The starting design is a 115-residue nanobody with no well-defined position on its target, a flavodoxin-like domain-containing protein from the TACK group of archaea. All structures and outcomes here are computed predictions, untested by experiment.

Target sequence: MDAAISSSRQALESRALRKVLVVYYSRTGTTKKVAETIAQALGCDVEEVIDTKDRSGLIGWLRSGRDAASRKLTTIEKTKNRPETYDVVVIGTPVWNGKASTPIMTYVSQYKDLFKEVAFFCTHDGSGEGALRDLETLCGKKPLATLALRRKQEVATGEYVGKAKRFASKVAG

Starting nanobody: QLQLVESGGGLVQAGGSMRLSCAASRNSDIVSTGWHRQAPGKQRELVAKIFIDGEIYADSVKGRFTISRDNTKNTVYLQMNSLKVEDTAVYYCAAHNLKYLKDYWGQGTQVTVSS

Numbering runs sequentially along each chain, not by an antibody scheme, and residues belong to the nanobody unless marked as the target's. Each mutant is made from, and compared with, the working design, the best one so far.

## Mutant 1

Q: Characterise the predicted binding outcome of I56->V, L98->I and L101->I.

A: Impaired binding. Position 56 in CDR2 and positions 98 and 101 in CDR3 stay hydrophobic but change size or branching. Neither design docks reliably, so no contacts explain the decline. The start remains the working design.

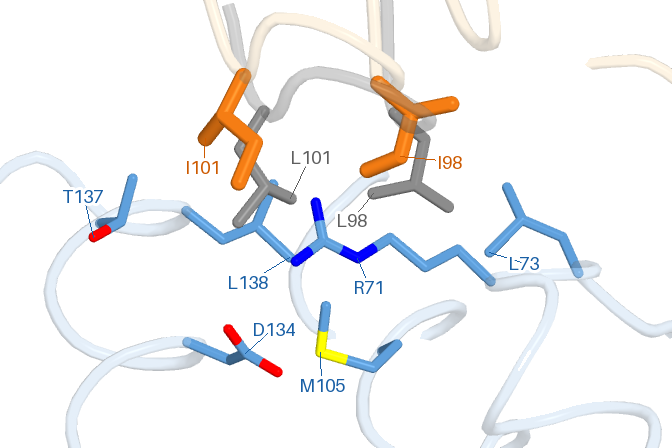
L101->I and L98->I near target R71, L73, M105 and L138, with old side chains gray, new ones orange and target residues blue. These views use one predicted model apiece and draw its polar contacts as dashes; the discussion ignores those that don't recur across predictions.

## Mutant 2

Q: Is L98->F a predicted gain-of-affinity mutation?

A: No, modelled affinity falls, and the mutation is dropped. An aromatic ring at this CDR3 position does not by itself settle the nanobody on the target, leaving no dependable contacts to interpret.

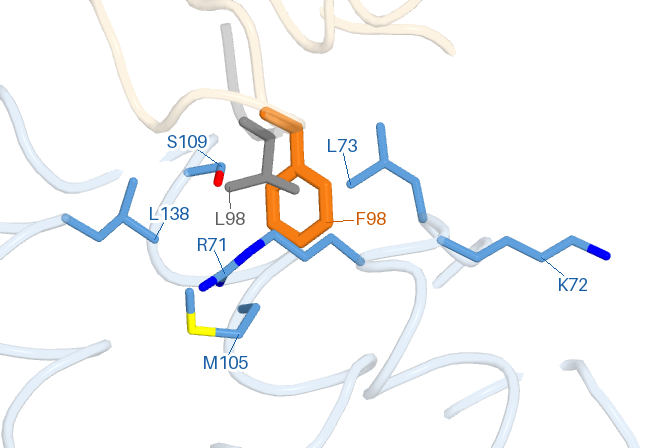
L98->F with target R71, K72 and L73.

## Mutant 3

Q: What's the binding verdict on V31->A, L98->F and K99->R?

A: Favorable: stronger predicted binding, and all three carry forward. A defined pose appears, with F98 against target L73. A31 in CDR1 grazes the same leucine, and R99 in CDR3 brushes target R71. Since L98->F alone did worse, one or both companions seem necessary; perhaps the smaller alanine makes room for the ring.

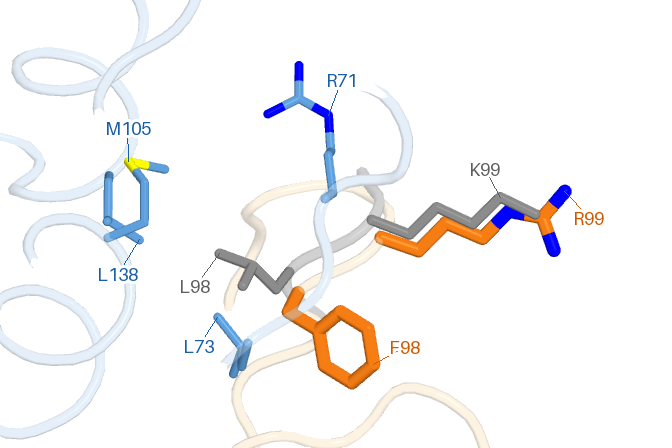
L98->F and K99->R with target R71 and L73.

## Mutant 4

Q: Claim: the F51->S mutant is predicted to bind better than the working design. Agree or disagree?

A: Disagree; it is predicted to bind far worse. F51 in CDR2 rests against target Q110, and with serine the nanobody loses its defined pose. The broad ring probably covers this helical glutamine in a way a small hydroxyl side chain cannot. F51 stays.

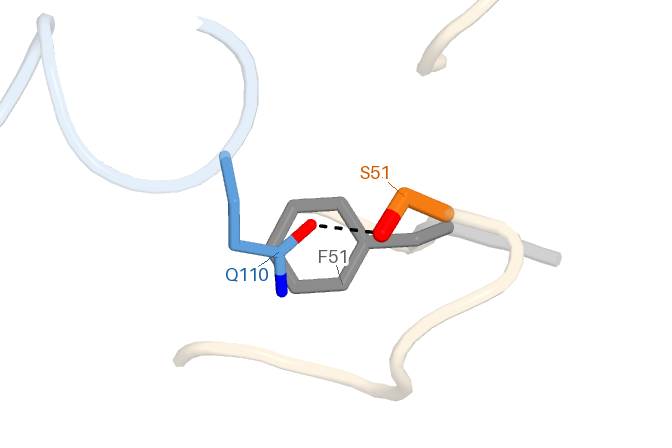
F51->S with target Q110.

## Mutant 5

Q: Indicate whether S32->T with I52->D raises, lowers or preserves predicted binding.

A: Raises it, and both are kept. In CDR1, S32 only skims target S109, whereas T32 packs against target Q110, plausibly helped by its extra methyl group. Position 52 in CDR2 has no persistent contact either way. A close approach between two negative charges, D103 and target D113, also disappears. Neither mutation can be credited alone.

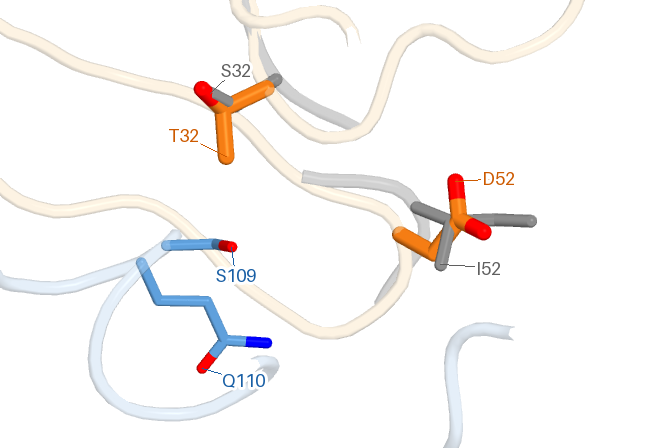
S32->T and I52->D with target S109 and Q110.

## Mutant 6

Q: Is the mutant with E55->T, H96->N and R99->S expected to bind less or more avidly than the working design?

A: Far less avidly in the model, so it is discarded. H96 in CDR3 lies against target K112 and L138, while the smaller N96 only grazes these and target S109. Thinner packing is a plausible cause. D53 also loses its hydrogen bond to target Q110. Position 55 still lacks a steady partner, and position 99 still just brushes target R71.

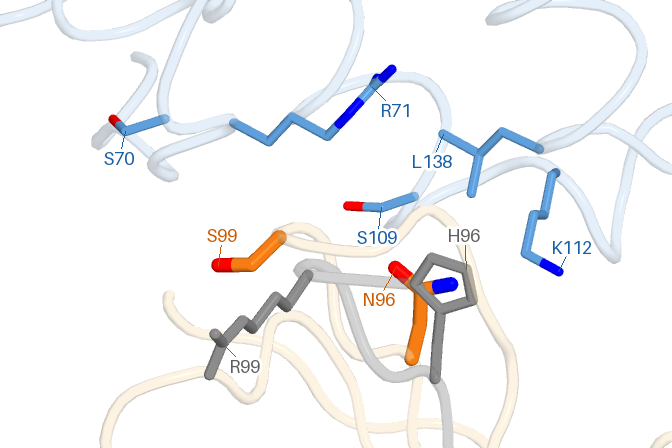
H96->N and R99->S with target R71, S109, K112 and L138.

## Mutant 7

Q: Characterise the binding outcome of K49->E with R99->K.

A: Severely impaired predicted binding; neither is kept. K49 in CDR2 forms a salt bridge with target D113 and hydrogen bonds to the backbone of target S109 and Q110. Glutamate cannot donate those bonds and would repel the aspartate, which likely explains why the pose is lost. R99->K, a conservative change at a marginal contact with target R71, is the lesser suspect.

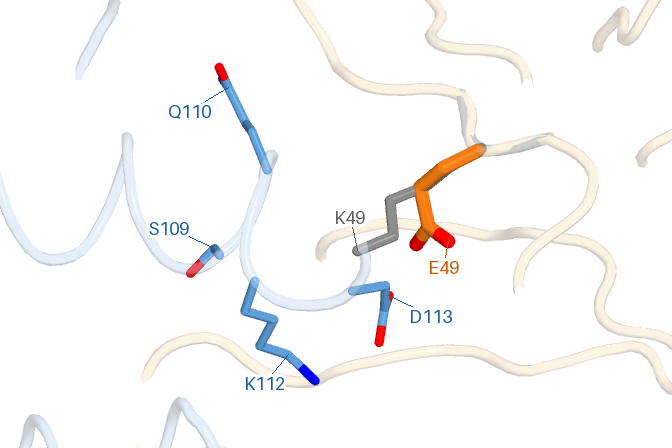
K49->E overlaid on the earlier design's pose, with target S109, Q110 and D113.

## Mutant 8

Q: Do A31->Y, D53->V and H96->S bring a predicted gain of affinity?

A: No, they reduce computed affinity and are dropped. Y31 packs against target L73, as A31 does by now. V53 in CDR2 gives up the hydrogen bond to target Q110 for glancing contact with target T75 and I76. S96 loses target L138 and scarcely reaches target K112, again suggesting that position 96 needs bulk. L101 shifts from target M105 to target T137.

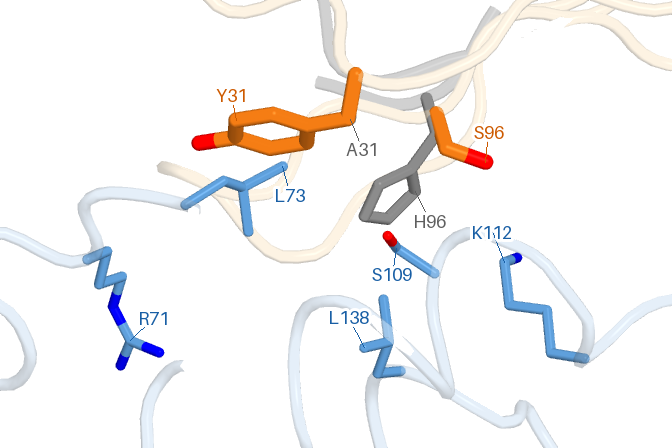
A31->Y and H96->S with target L73, K112 and L138.

## Mutant 9

Q: What's the binding verdict on D29->N with F98->Y?

A: Favorable: stronger modelled binding, and both carry forward. Position 29 in CDR1 sheds a charge but has no steady contact in either form. Y98 keeps the packing on target R71 and L73, though not on target K72. L101 gains target T137, yet D53 loses its hydrogen bond to target Q110 and D103 again nears target D113. These mixed changes do not clearly explain the gain.

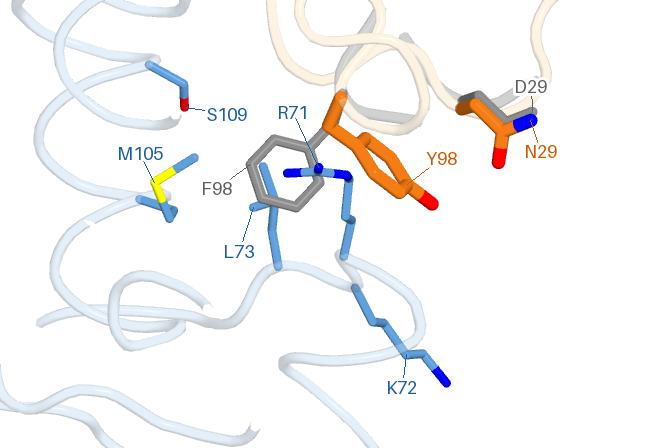
F98->Y and D29->N with target R71, K72 and L73.

## Mutant 10

Q: Claim: H96->L makes a better predicted binder than the working design. Agree or disagree?

A: Agree, it is predicted to bind better and is kept. L96 retains the packing on target K112 and L138 and adds target S109. Its nonpolar bulk probably suits the target's leucine and the hydrocarbon stem of its lysine better than polar histidine does. Elsewhere, K49 gains packing on target Q110, while L101 leaves target T137.

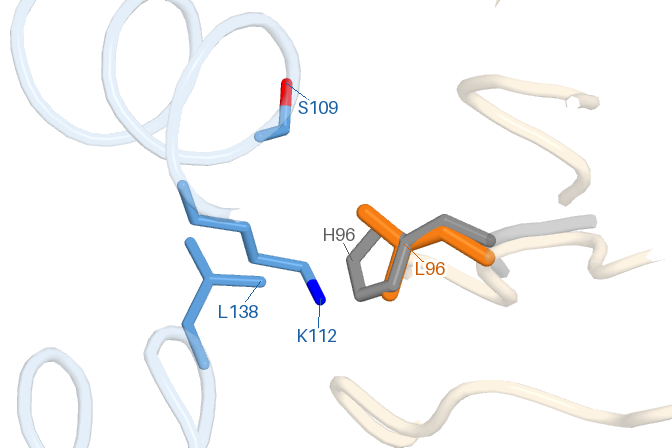
H96->L with target S109, K112 and L138.

## Mutant 11

Q: Indicate whether R99->E with L101->R raises, lowers or preserves predicted binding.

A: Lowers it sharply, so both are rejected. L101 lies against target R71, M105 and D134; arginine loses the last of these and brings a positive charge beside target R71, a likely source of repulsion. E99 loses the hydrogen bond from R99 to the backbone of target S70 and only skims target S70 and R71. L96 also slips off target K112. Either mutation could contribute.

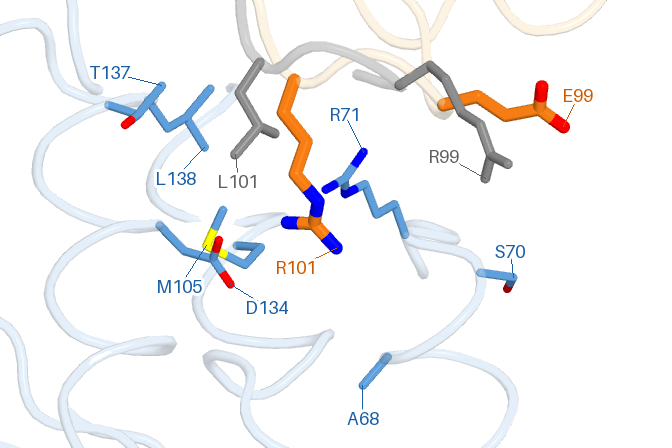
L101->R and R99->E with target S70, R71, M105 and D134.

## Mutant 12

Q: Would you expect the Y98->M mutant to bind less or more avidly than the working design?

A: More avidly, the model predicts, and M98 carries forward. Methionine keeps target L73 but gives up target R71, and R99 loses its backbone hydrogen bond to target S70. Meanwhile L101 gains target T137 and L138. The flexible, nonpolar side chain may let CDR3 settle more snugly against these helical residues.

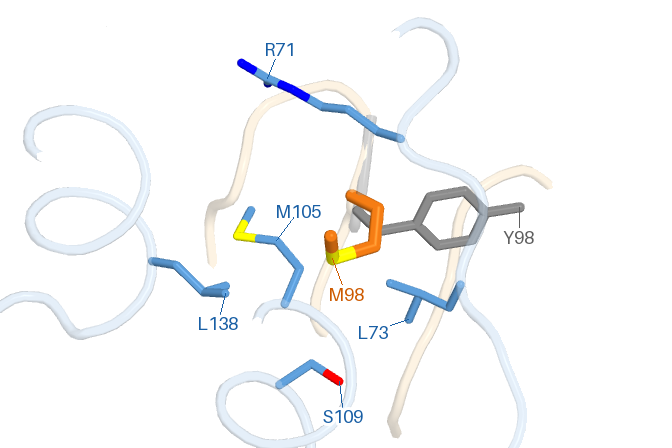
Y98->M with target R71, L73 and L138.

## Mutant 13

Q: Characterise the binding outcome of K49->V with F51->L.

A: Greatly impaired predicted binding, and the working design stands. No reliable pose remains. Valine can supply neither the salt bridge to target D113 nor the backbone hydrogen bonds, and leucine lacks the flat ring that rests on target Q110. Both losses may matter.

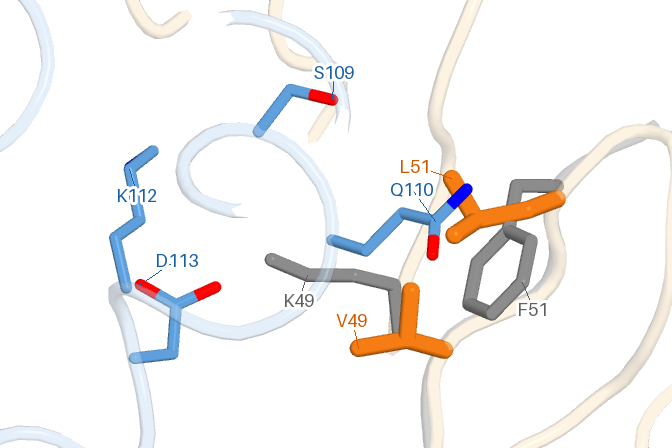
K49->V and F51->L overlaid on the earlier design's pose, with target S109, Q110 and D113.

## Mutant 14

Q: Do T32->N, K49->L and D103->E bring a predicted gain of affinity?

A: No, modelled affinity drops steeply, and none is kept. In the working design T32 lightly touches target S109, and D103 in CDR3 forms a salt bridge with target K112 while lying near target D113. The mutant has no settled position. Losing the charged amine of K49 is the likeliest cause, since every mutant replacing it loses the pose, although none changes it alone.

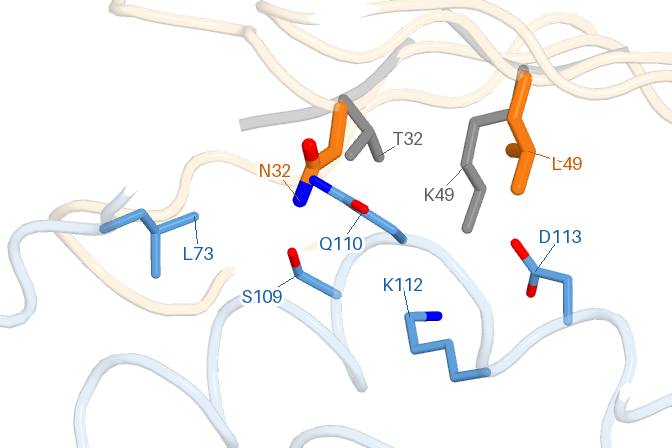
K49->L and T32->N overlaid on the earlier design's pose, with target S109, Q110, K112 and D113.

## Mutant 15

Q: What's the binding verdict on A31->V, E55->P and L96->H?

A: Unfavorable: much weaker predicted binding, so all are dropped. L96->H undoes an earlier gain at target S109, K112 and L138, but other designs dock with H96, and this one has no reliable pose. Valine may crowd the spot where A31 grazes target L73, or proline may distort CDR2, even though E55 has no steady target contact.

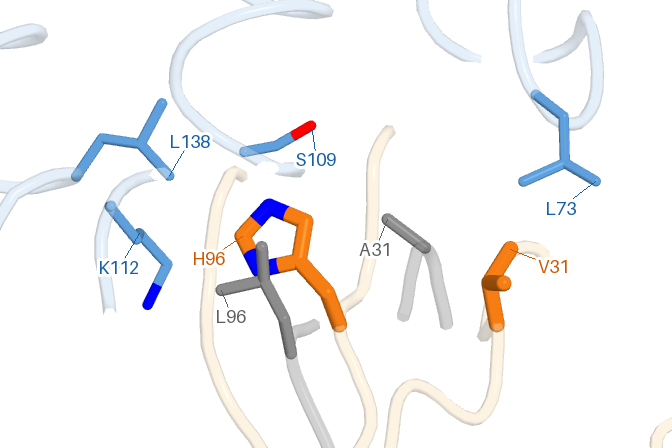
L96->H and A31->V with target L73, S109, K112 and L138.

## Mutant 16

Q: Claim: A31->Y, D53->Q and I56->E improve on the working design's predicted binding. Agree or disagree?

A: Disagree; computed binding is worse, and none is kept. Y31 makes fuller contact with target L73, and Q53 rests on target T75 as D53 does. However, I56 covers target Y111 and L114, while E56 keeps only the tyrosine; a charge probably suits this hydrophobic patch poorly. K49 also loses its backbone hydrogen bond to target Q110, and L101 loses target L138.

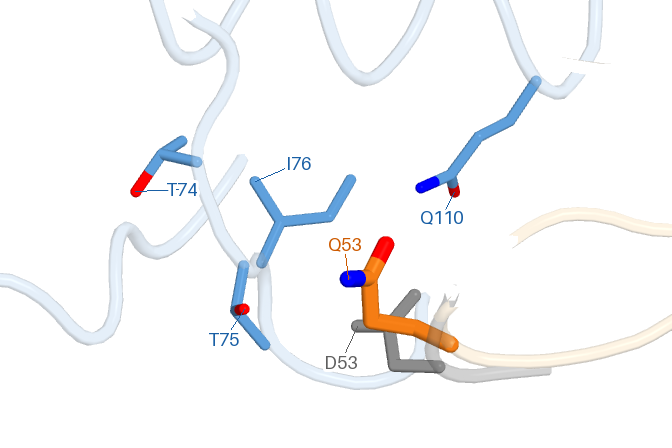
D53->Q with target T74, T75, I76 and Q110.

## The final design

Mutant 12 is the best overall, with a confidently modelled interface and far better predicted binding than the start. It carries D29->N, V31->A, S32->T, I52->D, H96->L, L98->M and K99->R.

Final sequence: QLQLVESGGGLVQAGGSMRLSCAASRNSNIATTGWHRQAPGKQRELVAKIFDDGEIYADSVKGRFTISRDNTKNTVYLQMNSLKVEDTAVYYCAALNMRYLKDYWGQGTQVTVSS

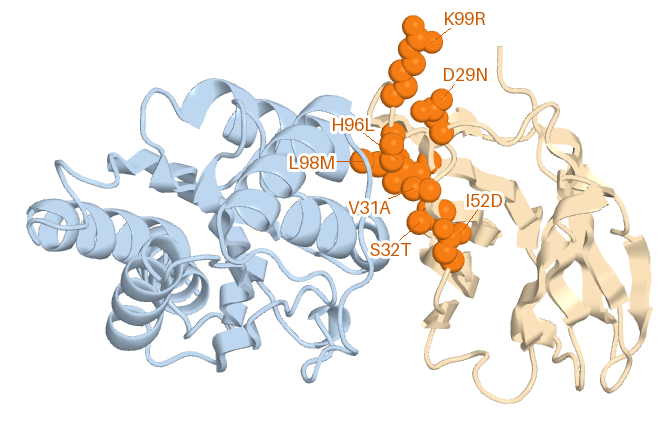
The whole final complex, with the target pale blue, the nanobody pale orange and side chains that differ from the start as orange spheres.

## What this target wants

In CDR2, the predictions favor a positive hydrogen-bond donor, K49, facing target D113 and the backbone of target S109 and Q110, with aromatic F51 on target Q110. Hydrophobic I56 covers target Y111 and L114. The framework helps too: L46 lies against target D113 and L114, and D59 forms a salt bridge with target R82.

In CDR3, they favor medium-sized nonpolar side chains: L96 on target S109, K112 and L138, M98 on target L73, and L101 across target R71, M105, D134, T137 and L138.

They argue against serine at 51 and, less certainly because those mutations come in groups, against replacing K49, putting small polar residues at 96, or introducing glutamate at 56 or arginine at 101.